# Substitutions in a minibinder against shikimate kinase

The target was a bacterial shikimate kinase.

Target sequence: MLIVLNGYPGIGKLSIGRELADRLDARLLDNHTVWNLAFALTERKTPAFYESIKAVRRLADDLIFQLPDGVPVVMTEALTAGSAFCEEYWTGLEELSLSRGPLLVVHLHCALEENKRRIQSSERELKR

Starting binder sequence: MNRELSKAIEELVQAAHNSDSPAVRSYQITITMSGDGTVIELAAYDRDGNLLGSATVAFDKPVFESDEDLAEFLEEFVEAFRAIAAQ

Every structure and every effect on binding described here came from a predictive model, and none was measured.

## Step 1: E11L

E11L weakened predicted binding. Glu11, in the binder's first helix, had formed a salt bridge with Arg23 in a target helix. Leucine has no charge to offer arginine and found no lasting partner. Neighboring contacts also rearranged, but the lost ion pair was the likeliest cause.

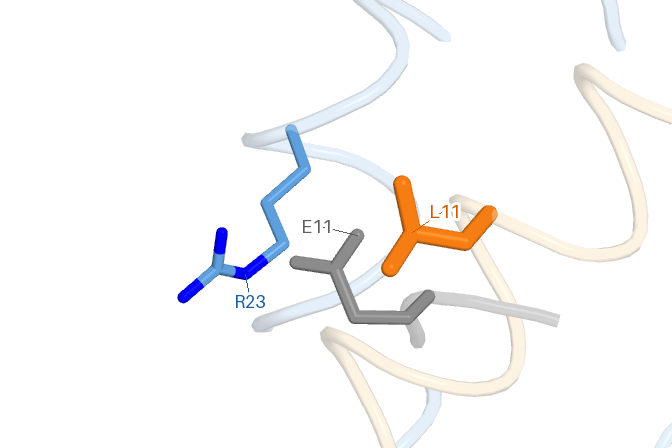
E11L is shown near target Arg23, with the old side chain in gray, the new one in orange and target residues in blue. Here and below, any dashes link polar atoms that lie close in one sampled model; the description keeps to bonds found in a majority of the models.

## Step 2: E11Q

With E11Q, computed binding went down. Glutamine nearly matches glutamate in shape and can form hydrogen bonds, yet it did not hold target Arg23. This suggested that the negative charge mattered, and that polarity alone was insufficient.

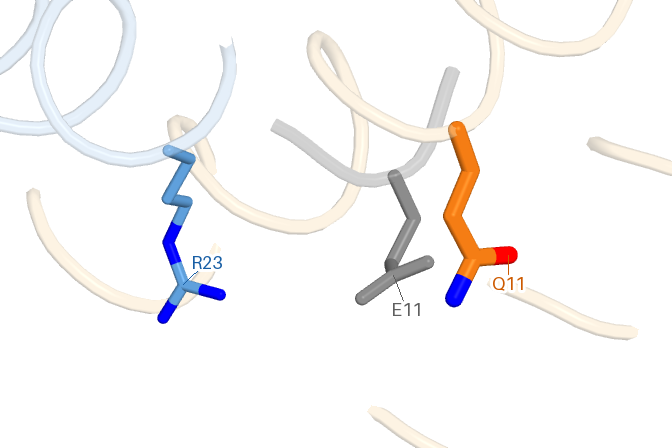
E11Q is shown beside target Arg23.

## Step 3: M1V+S34L

M1V+S34L was strongly disfavored by the calculation. The binder's N-terminal Met1 had rested against target Ile11, a contact the shorter valine lost. In the binder's first strand, Leu34 lay against target Ala111, which serine had only grazed. The added nonpolar contact did not rescue the pair, and neither substitution could be blamed individually.

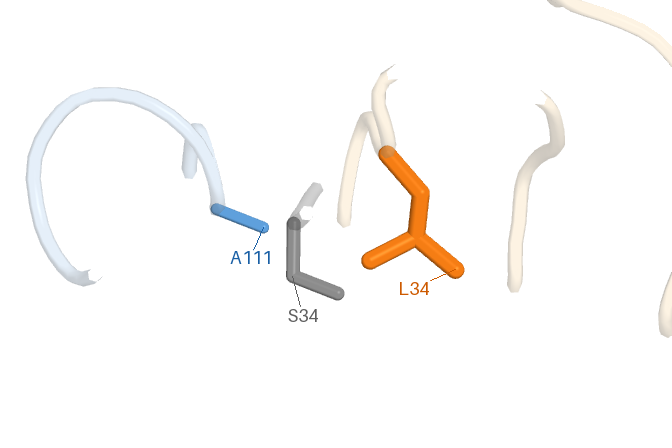
S34L is shown with target Ala111.

## Step 4: R25S

R25S left predicted binding essentially unchanged. Arg25, early in the binder's first strand, had hydrogen-bonded to target Ser97 and the backbone of Glu94, and had leaned on Leu98. Serine gave these up but kept the backbone hydrogen bond to target Leu103, so the arginine side chain appeared dispensable. The starting sequence remained the working design.

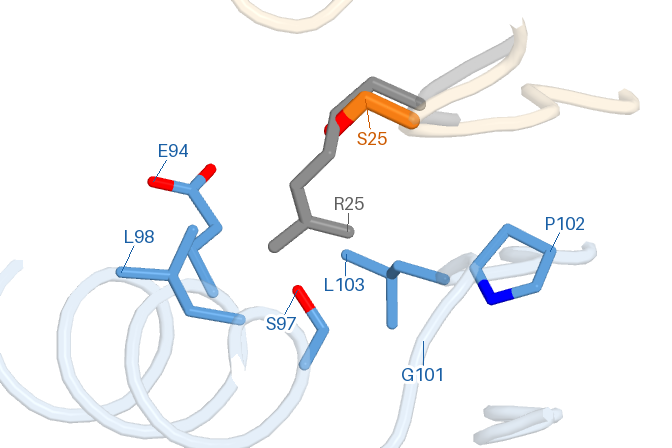
R25S is shown with target Glu94, Ser97, Leu98 and Leu103.

## Step 5: Y27W

The calculation was indifferent to Y27W. Like tyrosine, tryptophan covered target Leu104 while its backbone paired with Leu103 and Val105 in the target's strand. The larger ring fitted but found no new partner, and it was not retained.

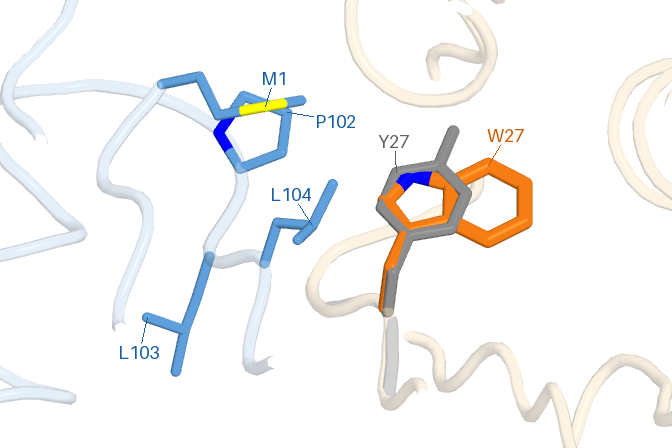
Y27W is shown with target Leu103 and Leu104.

## Step 6: A16K+I31V

Computed binding held steady with A16K+I31V. Binder Ala16, in the first helix, had lightly brushed target Met1 and Leu104, whereas lysine made no persistent contact. Val31, β-branched and nonpolar like isoleucine, preserved the strand's backbone bonds to target His107 and His109 and its contact with Leu108. The binder shifted and its Asp67 reached target Ser15, without net benefit, so the pair was set aside.

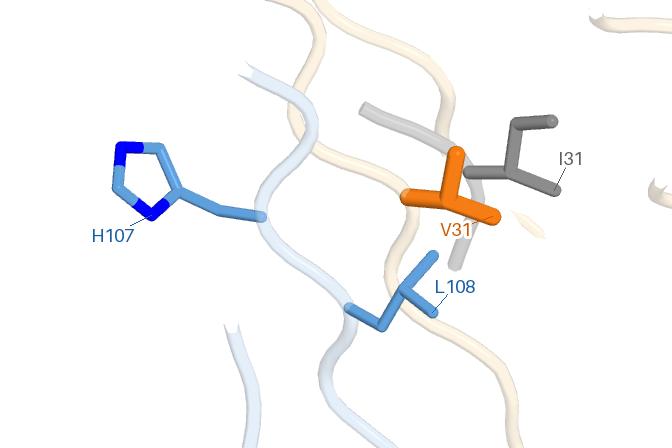
I31V is shown with target His107 and Leu108.

## Step 7: E11Q+M33L

E11Q+M33L was predicted to destabilize the complex. The binder's Gln11 again lacked the salt bridge to target Arg23. Its Leu33 kept the strand's backbone bonds to target His109 and Ala111 but lost methionine's contact with Cys110. Since E11Q alone had been similarly unfavorable, there was no clear evidence of a further cost from M33L.

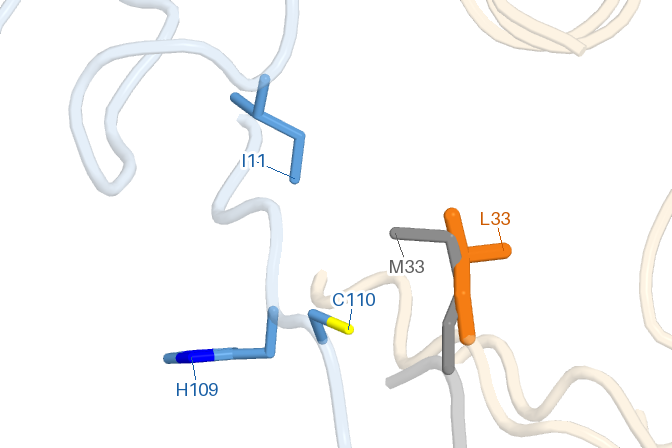
M33L is shown with target His109 and Cys110.

## Step 8: R25A+I31E

R25A+I31E made little difference to predicted binding. The binder adopted a different pose, in which Ala25 only skimmed target Leu103 and Val105. Binder Glu31 lost the contacts with target His107 and Leu108, kept the backbone bond to His109, touched Cys110 and hydrogen-bonded to the backbone of Ala111. Because the docking had changed, the result did not show that the original site tolerated a charge. The pair was not kept.

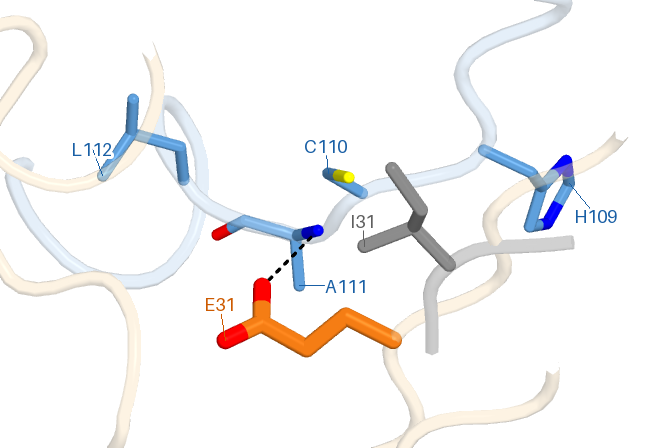
I31E is shown with target His109, Cys110 and Ala111, with the old binder laid onto the new pose.

## Step 9: I29D

Predicted binding was much weaker with I29D. Ile29, in the middle of the binder's first strand, had paired with the backbones of target Val105 and His107 and nestled against Val106. Aspartate kept none of this, and the binder docked differently. It is a poor strand former and costly to bury against a nonpolar surface, and either property could have contributed.

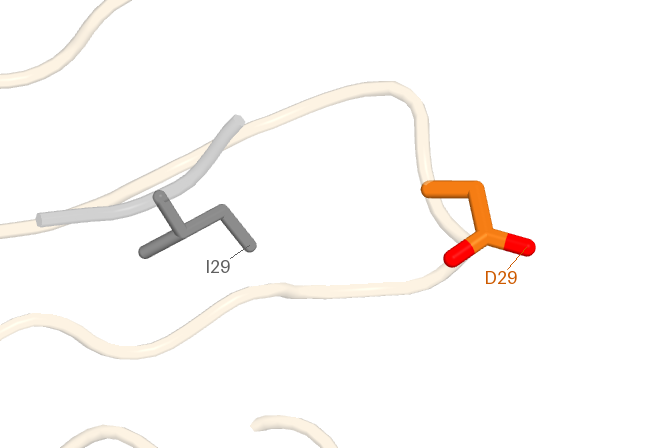
I29D is shown with the old binder laid onto the new pose and no target residue close enough to draw.

## Step 10: Q28R

Q28R was neutral in the calculation. Binder Gln28 had touched target Val105 and hydrogen-bonded to His107. Arginine instead lay along His107, while binder Ala16 gained contact with target Leu104. The glutamine's hydrogen bond thus seemed replaceable, though the working design stayed as it was.

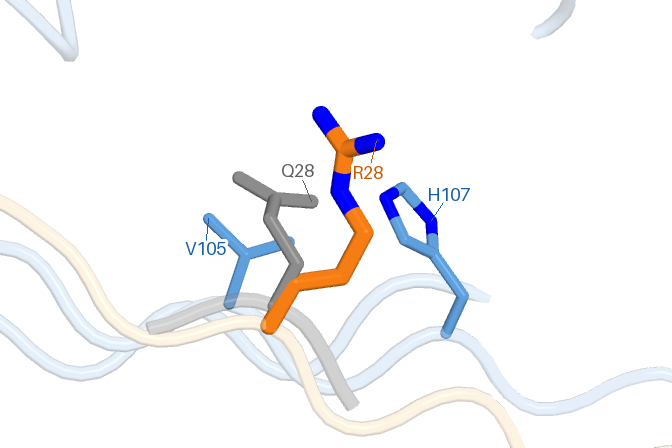
Q28R is shown with target Val105 and His107.

## Step 11: M1P+A16Q

Computed binding fell sharply with M1P+A16Q. Proline at the binder's N-terminus lost the contact with target Ile11. The binder's Gln16 reached target Met1 and Pro102, and the binder moved on the surface. Both replacements of binder Met1 had now accompanied large losses, hinting that its long nonpolar side chain helped this pose, but neither had been tested alone.

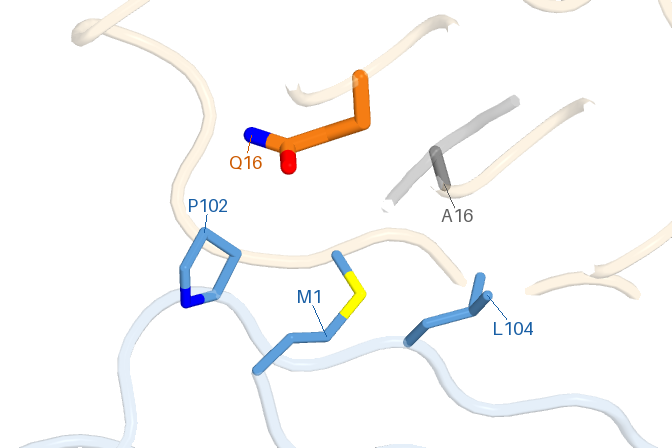
A16Q is shown with target Met1, Pro102 and Leu104.

## Step 12: E11R

E11R gave weaker predicted binding. It put a positive charge where the binder's glutamate had paired with target Arg23, and the new side chain did not engage the target. Leucine and glutamine had also been unfavorable, so the missing salt bridge was a simpler explanation than repulsion.

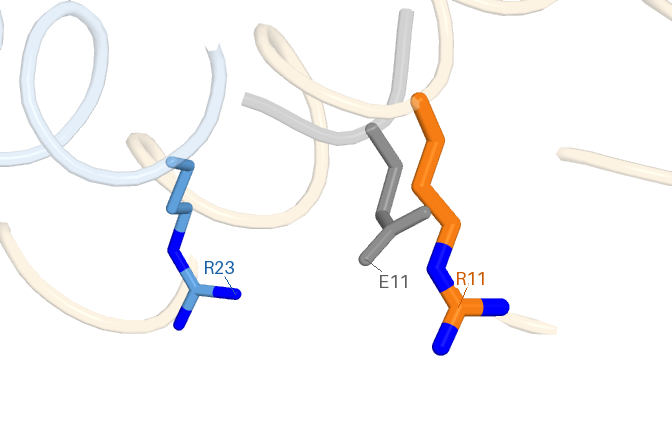
E11R is shown near target Arg23.

## Step 13: A16L+I29H

The calculation heavily disfavored A16L+I29H. The model could not place this binder reliably, so no new contacts could be read. Leucine enlarged the binder's small Ala16 near target Met1 and Leu104, while histidine replaced the isoleucine facing target Val106 with a polar ring. Step 9 made position 29 the likelier culprit, although a contribution from A16L could not be excluded.

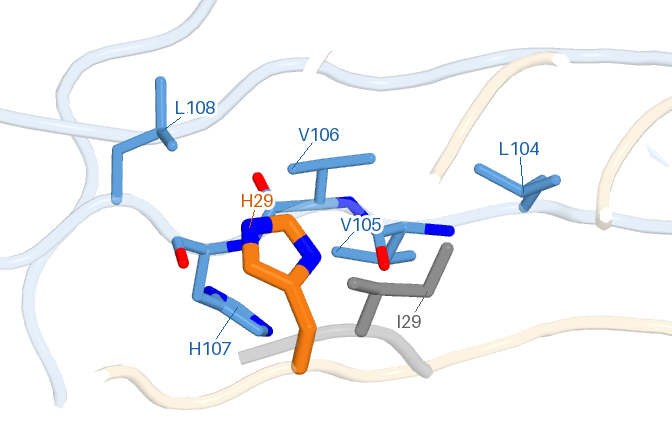
I29H is shown with target Leu104 through Leu108, with the variant laid onto the earlier design's pose.

## Step 14: Y27K+Q28N

With Y27K+Q28N, predicted binding was weaker. Binder Lys27 maintained the backbone pairing but no longer covered target Leu104. The shorter Asn28 still hydrogen-bonded to target His107 but lost Val105. The binder shifted, and a new salt bridge from its Arg47 to target Glu94 did not compensate. Reduced nonpolar contact along the strand was a plausible cause, not assignable to either substitution alone.

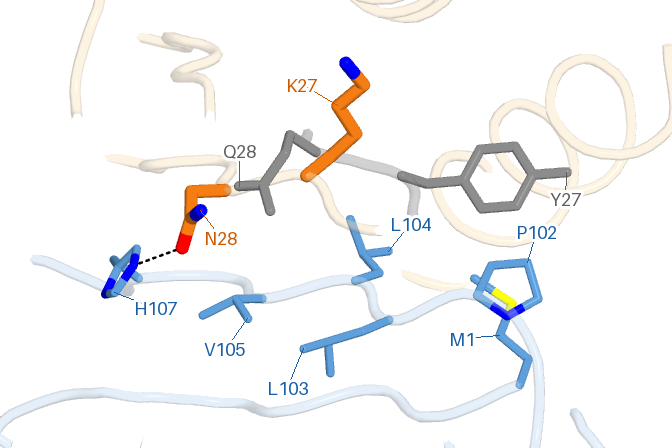
Y27K+Q28N is shown with target Leu103, Leu104, Val105 and His107.

## Step 15: E11S+V13I

E11S+V13I lowered computed binding. In the binder's first helix, Ile13 kept valine's contacts with target Ile3, Leu20 and Leu104 and extended to Met1 and Leu24. Ser11, however, lost the salt bridge to target Arg23. As in the other position 11 variants, that loss probably mattered, and it may have masked any benefit from the larger hydrophobic side chain.

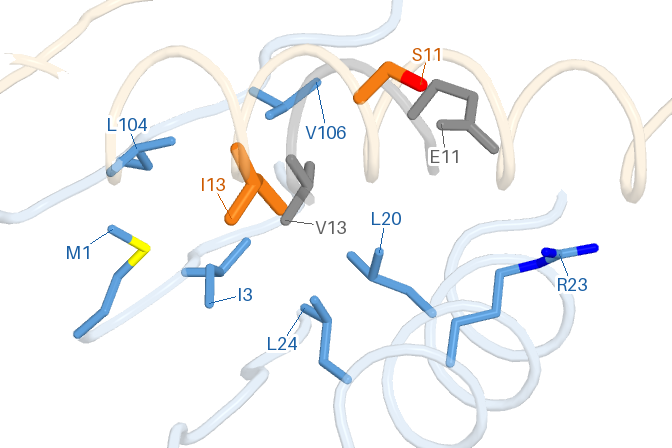
E11S+V13I is shown with target Met1, Ile3, Leu20, Arg23, Leu24 and Leu104.

## Step 16: L12F+R25K

L12F+R25K strengthened predicted binding, and the variant became the working design. Neither leucine nor phenylalanine at binder position 12, in the first helix, had a lasting target contact. Binder Lys25 kept only the backbone bond to target Leu103, shedding arginine's contacts with Glu94, Ser97 and Leu98.

The binder settled into a shifted position. Its Ile9 and Glu10 left target Ile16 and Glu19, respectively, its Gln28 lay against His107, and Asp67 in its second helix hydrogen-bonded to Ser15. Phe12 may have acted through the binder's own packing, but the substitutions were not separated. Similar changes had been neutral in step 6, so these contacts did not fully explain the gain.

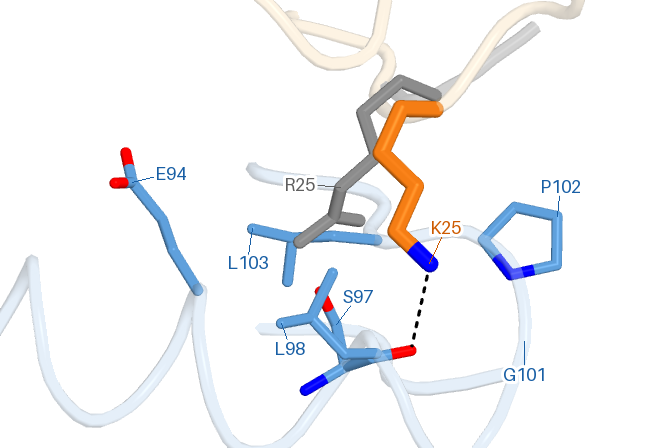
R25K is shown with target Glu94, Ser97, Leu98 and Leu103.

## Step 17: V24P+D67A

Relative to the new working design, V24P+D67A left computed binding about level. Pro24, in the binder loop before the first strand, just brushed target Pro102. Binder Ala67 still touched target Ser15 and Ile16 but lost aspartate's hydrogen bond to Ser15 and salt bridges to Arg118 and Arg124. Binder Glu75 gained contact with target Leu24. Either the lost bonds contributed little or other changes offset them. The pair was not carried forward.

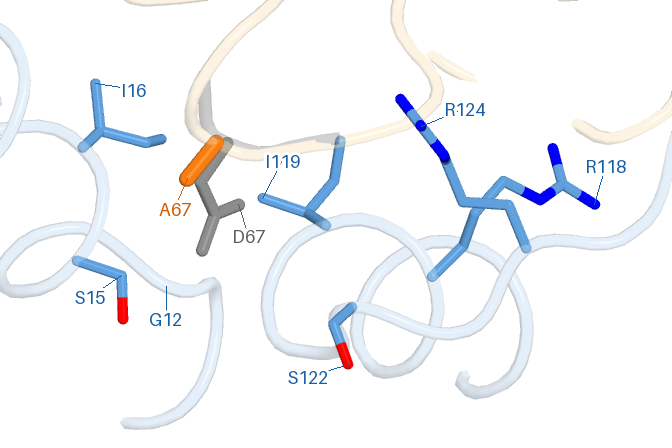
D67A is shown with target Ser15, Ile16, Arg118 and Arg124.

## Step 18: Q28N+F64V

Q28N+F64V was predicted to destabilize the complex severely. Binder Asn28 only grazed target Val105 and His107, whereas glutamine had rested against His107. In the loop before the binder's second helix, Val64 lost the backbone hydrogen bond that Phe64 had made to target Arg118. A smaller, β-branched residue might have altered the loop's shape, but Q28N had also appeared in the unfavorable step 14, and the cause remained unresolved.

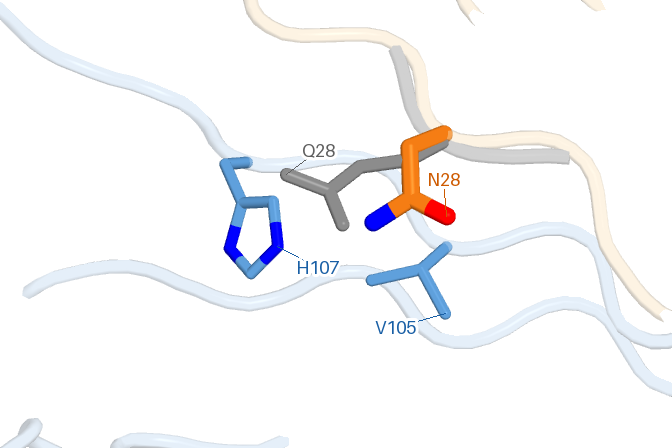
Q28N is shown with target Val105 and His107.

## Step 19: F81H

Computed binding went up with F81H, which joined the working design. In the binder's second helix, histidine lay against target Met1 and Pro102, just as phenylalanine had, while binder Gln28 lost its contact with target His107. A smaller, more polar ring may have suited this end of the interface, but the contacts themselves did not account for the improvement.

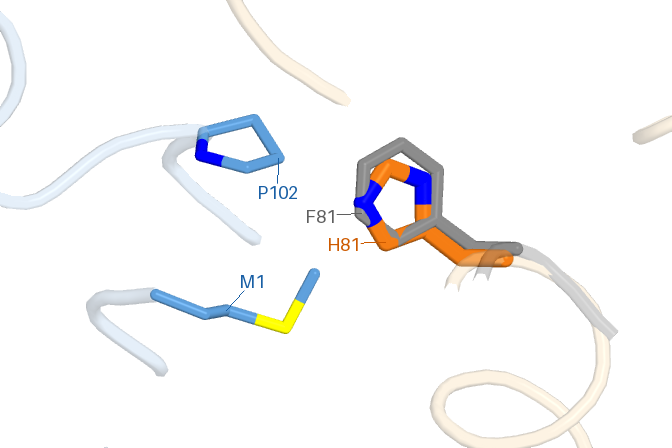
F81H is shown with target Met1 and Pro102.

## The resulting design

The best design carried L12F+R25K+F81H. Its predicted binding was much stronger than that of the starting design, and its interface was modelled with confidence.

Final binder sequence: MNRELSKAIEEFVQAAHNSDSPAVKSYQITITMSGDGTVIELAAYDRDGNLLGSATVAFDKPVFESDEDLAEFLEEFVEAHRAIAAQ

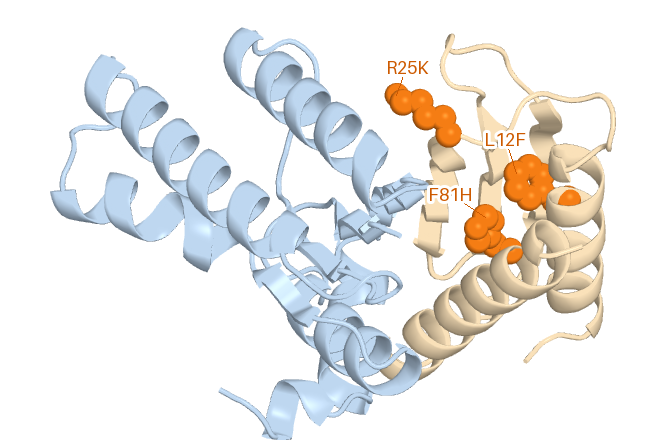
The final complex is shown with the target in pale blue, the binder in pale orange and the side chains that differ from the start as orange spheres.

## What the predictions favored

The common foundation of the starting and final complexes was a binder strand, residues 25 to 33, paired through its backbone with target Leu103, Val105, His107, His109 and Ala111. The predictions favored a nonpolar, strand-forming residue at binder position 29, against target Val106. An aromatic ring at 27 suited target Leu104, isoleucine or valine at 31 suited Leu108, and Met33 met Cys110. Position 25 did not need its arginine, and position 28 accepted glutamine or arginine.

Beside the strand, a binder helix covered the target's hydrophobic face. The first helix did so initially, but in the final model the second had taken over. Binder Leu70, Ala71, Leu74, Phe77 and Val78 met target Ile16, Leu20, Val106, Leu104 and Leu24, though these positions were not varied. At position 81, histidine was favored over phenylalanine.

Both arrangements offered an acidic partner to target Arg23, initially binder Glu11 and finally Glu75. Binder Asp67 paired with target Arg118 and Arg124, with less evidence that it was needed.

The predictions argued against charged or polar residues at binder position 29 and against removing the Glu11 salt bridge in the starting arrangement. Less certainly, because the evidence came from paired substitutions, they discouraged lysine at 27, asparagine at 28, valine at 64 and replacing binder Met1 in the starting pose.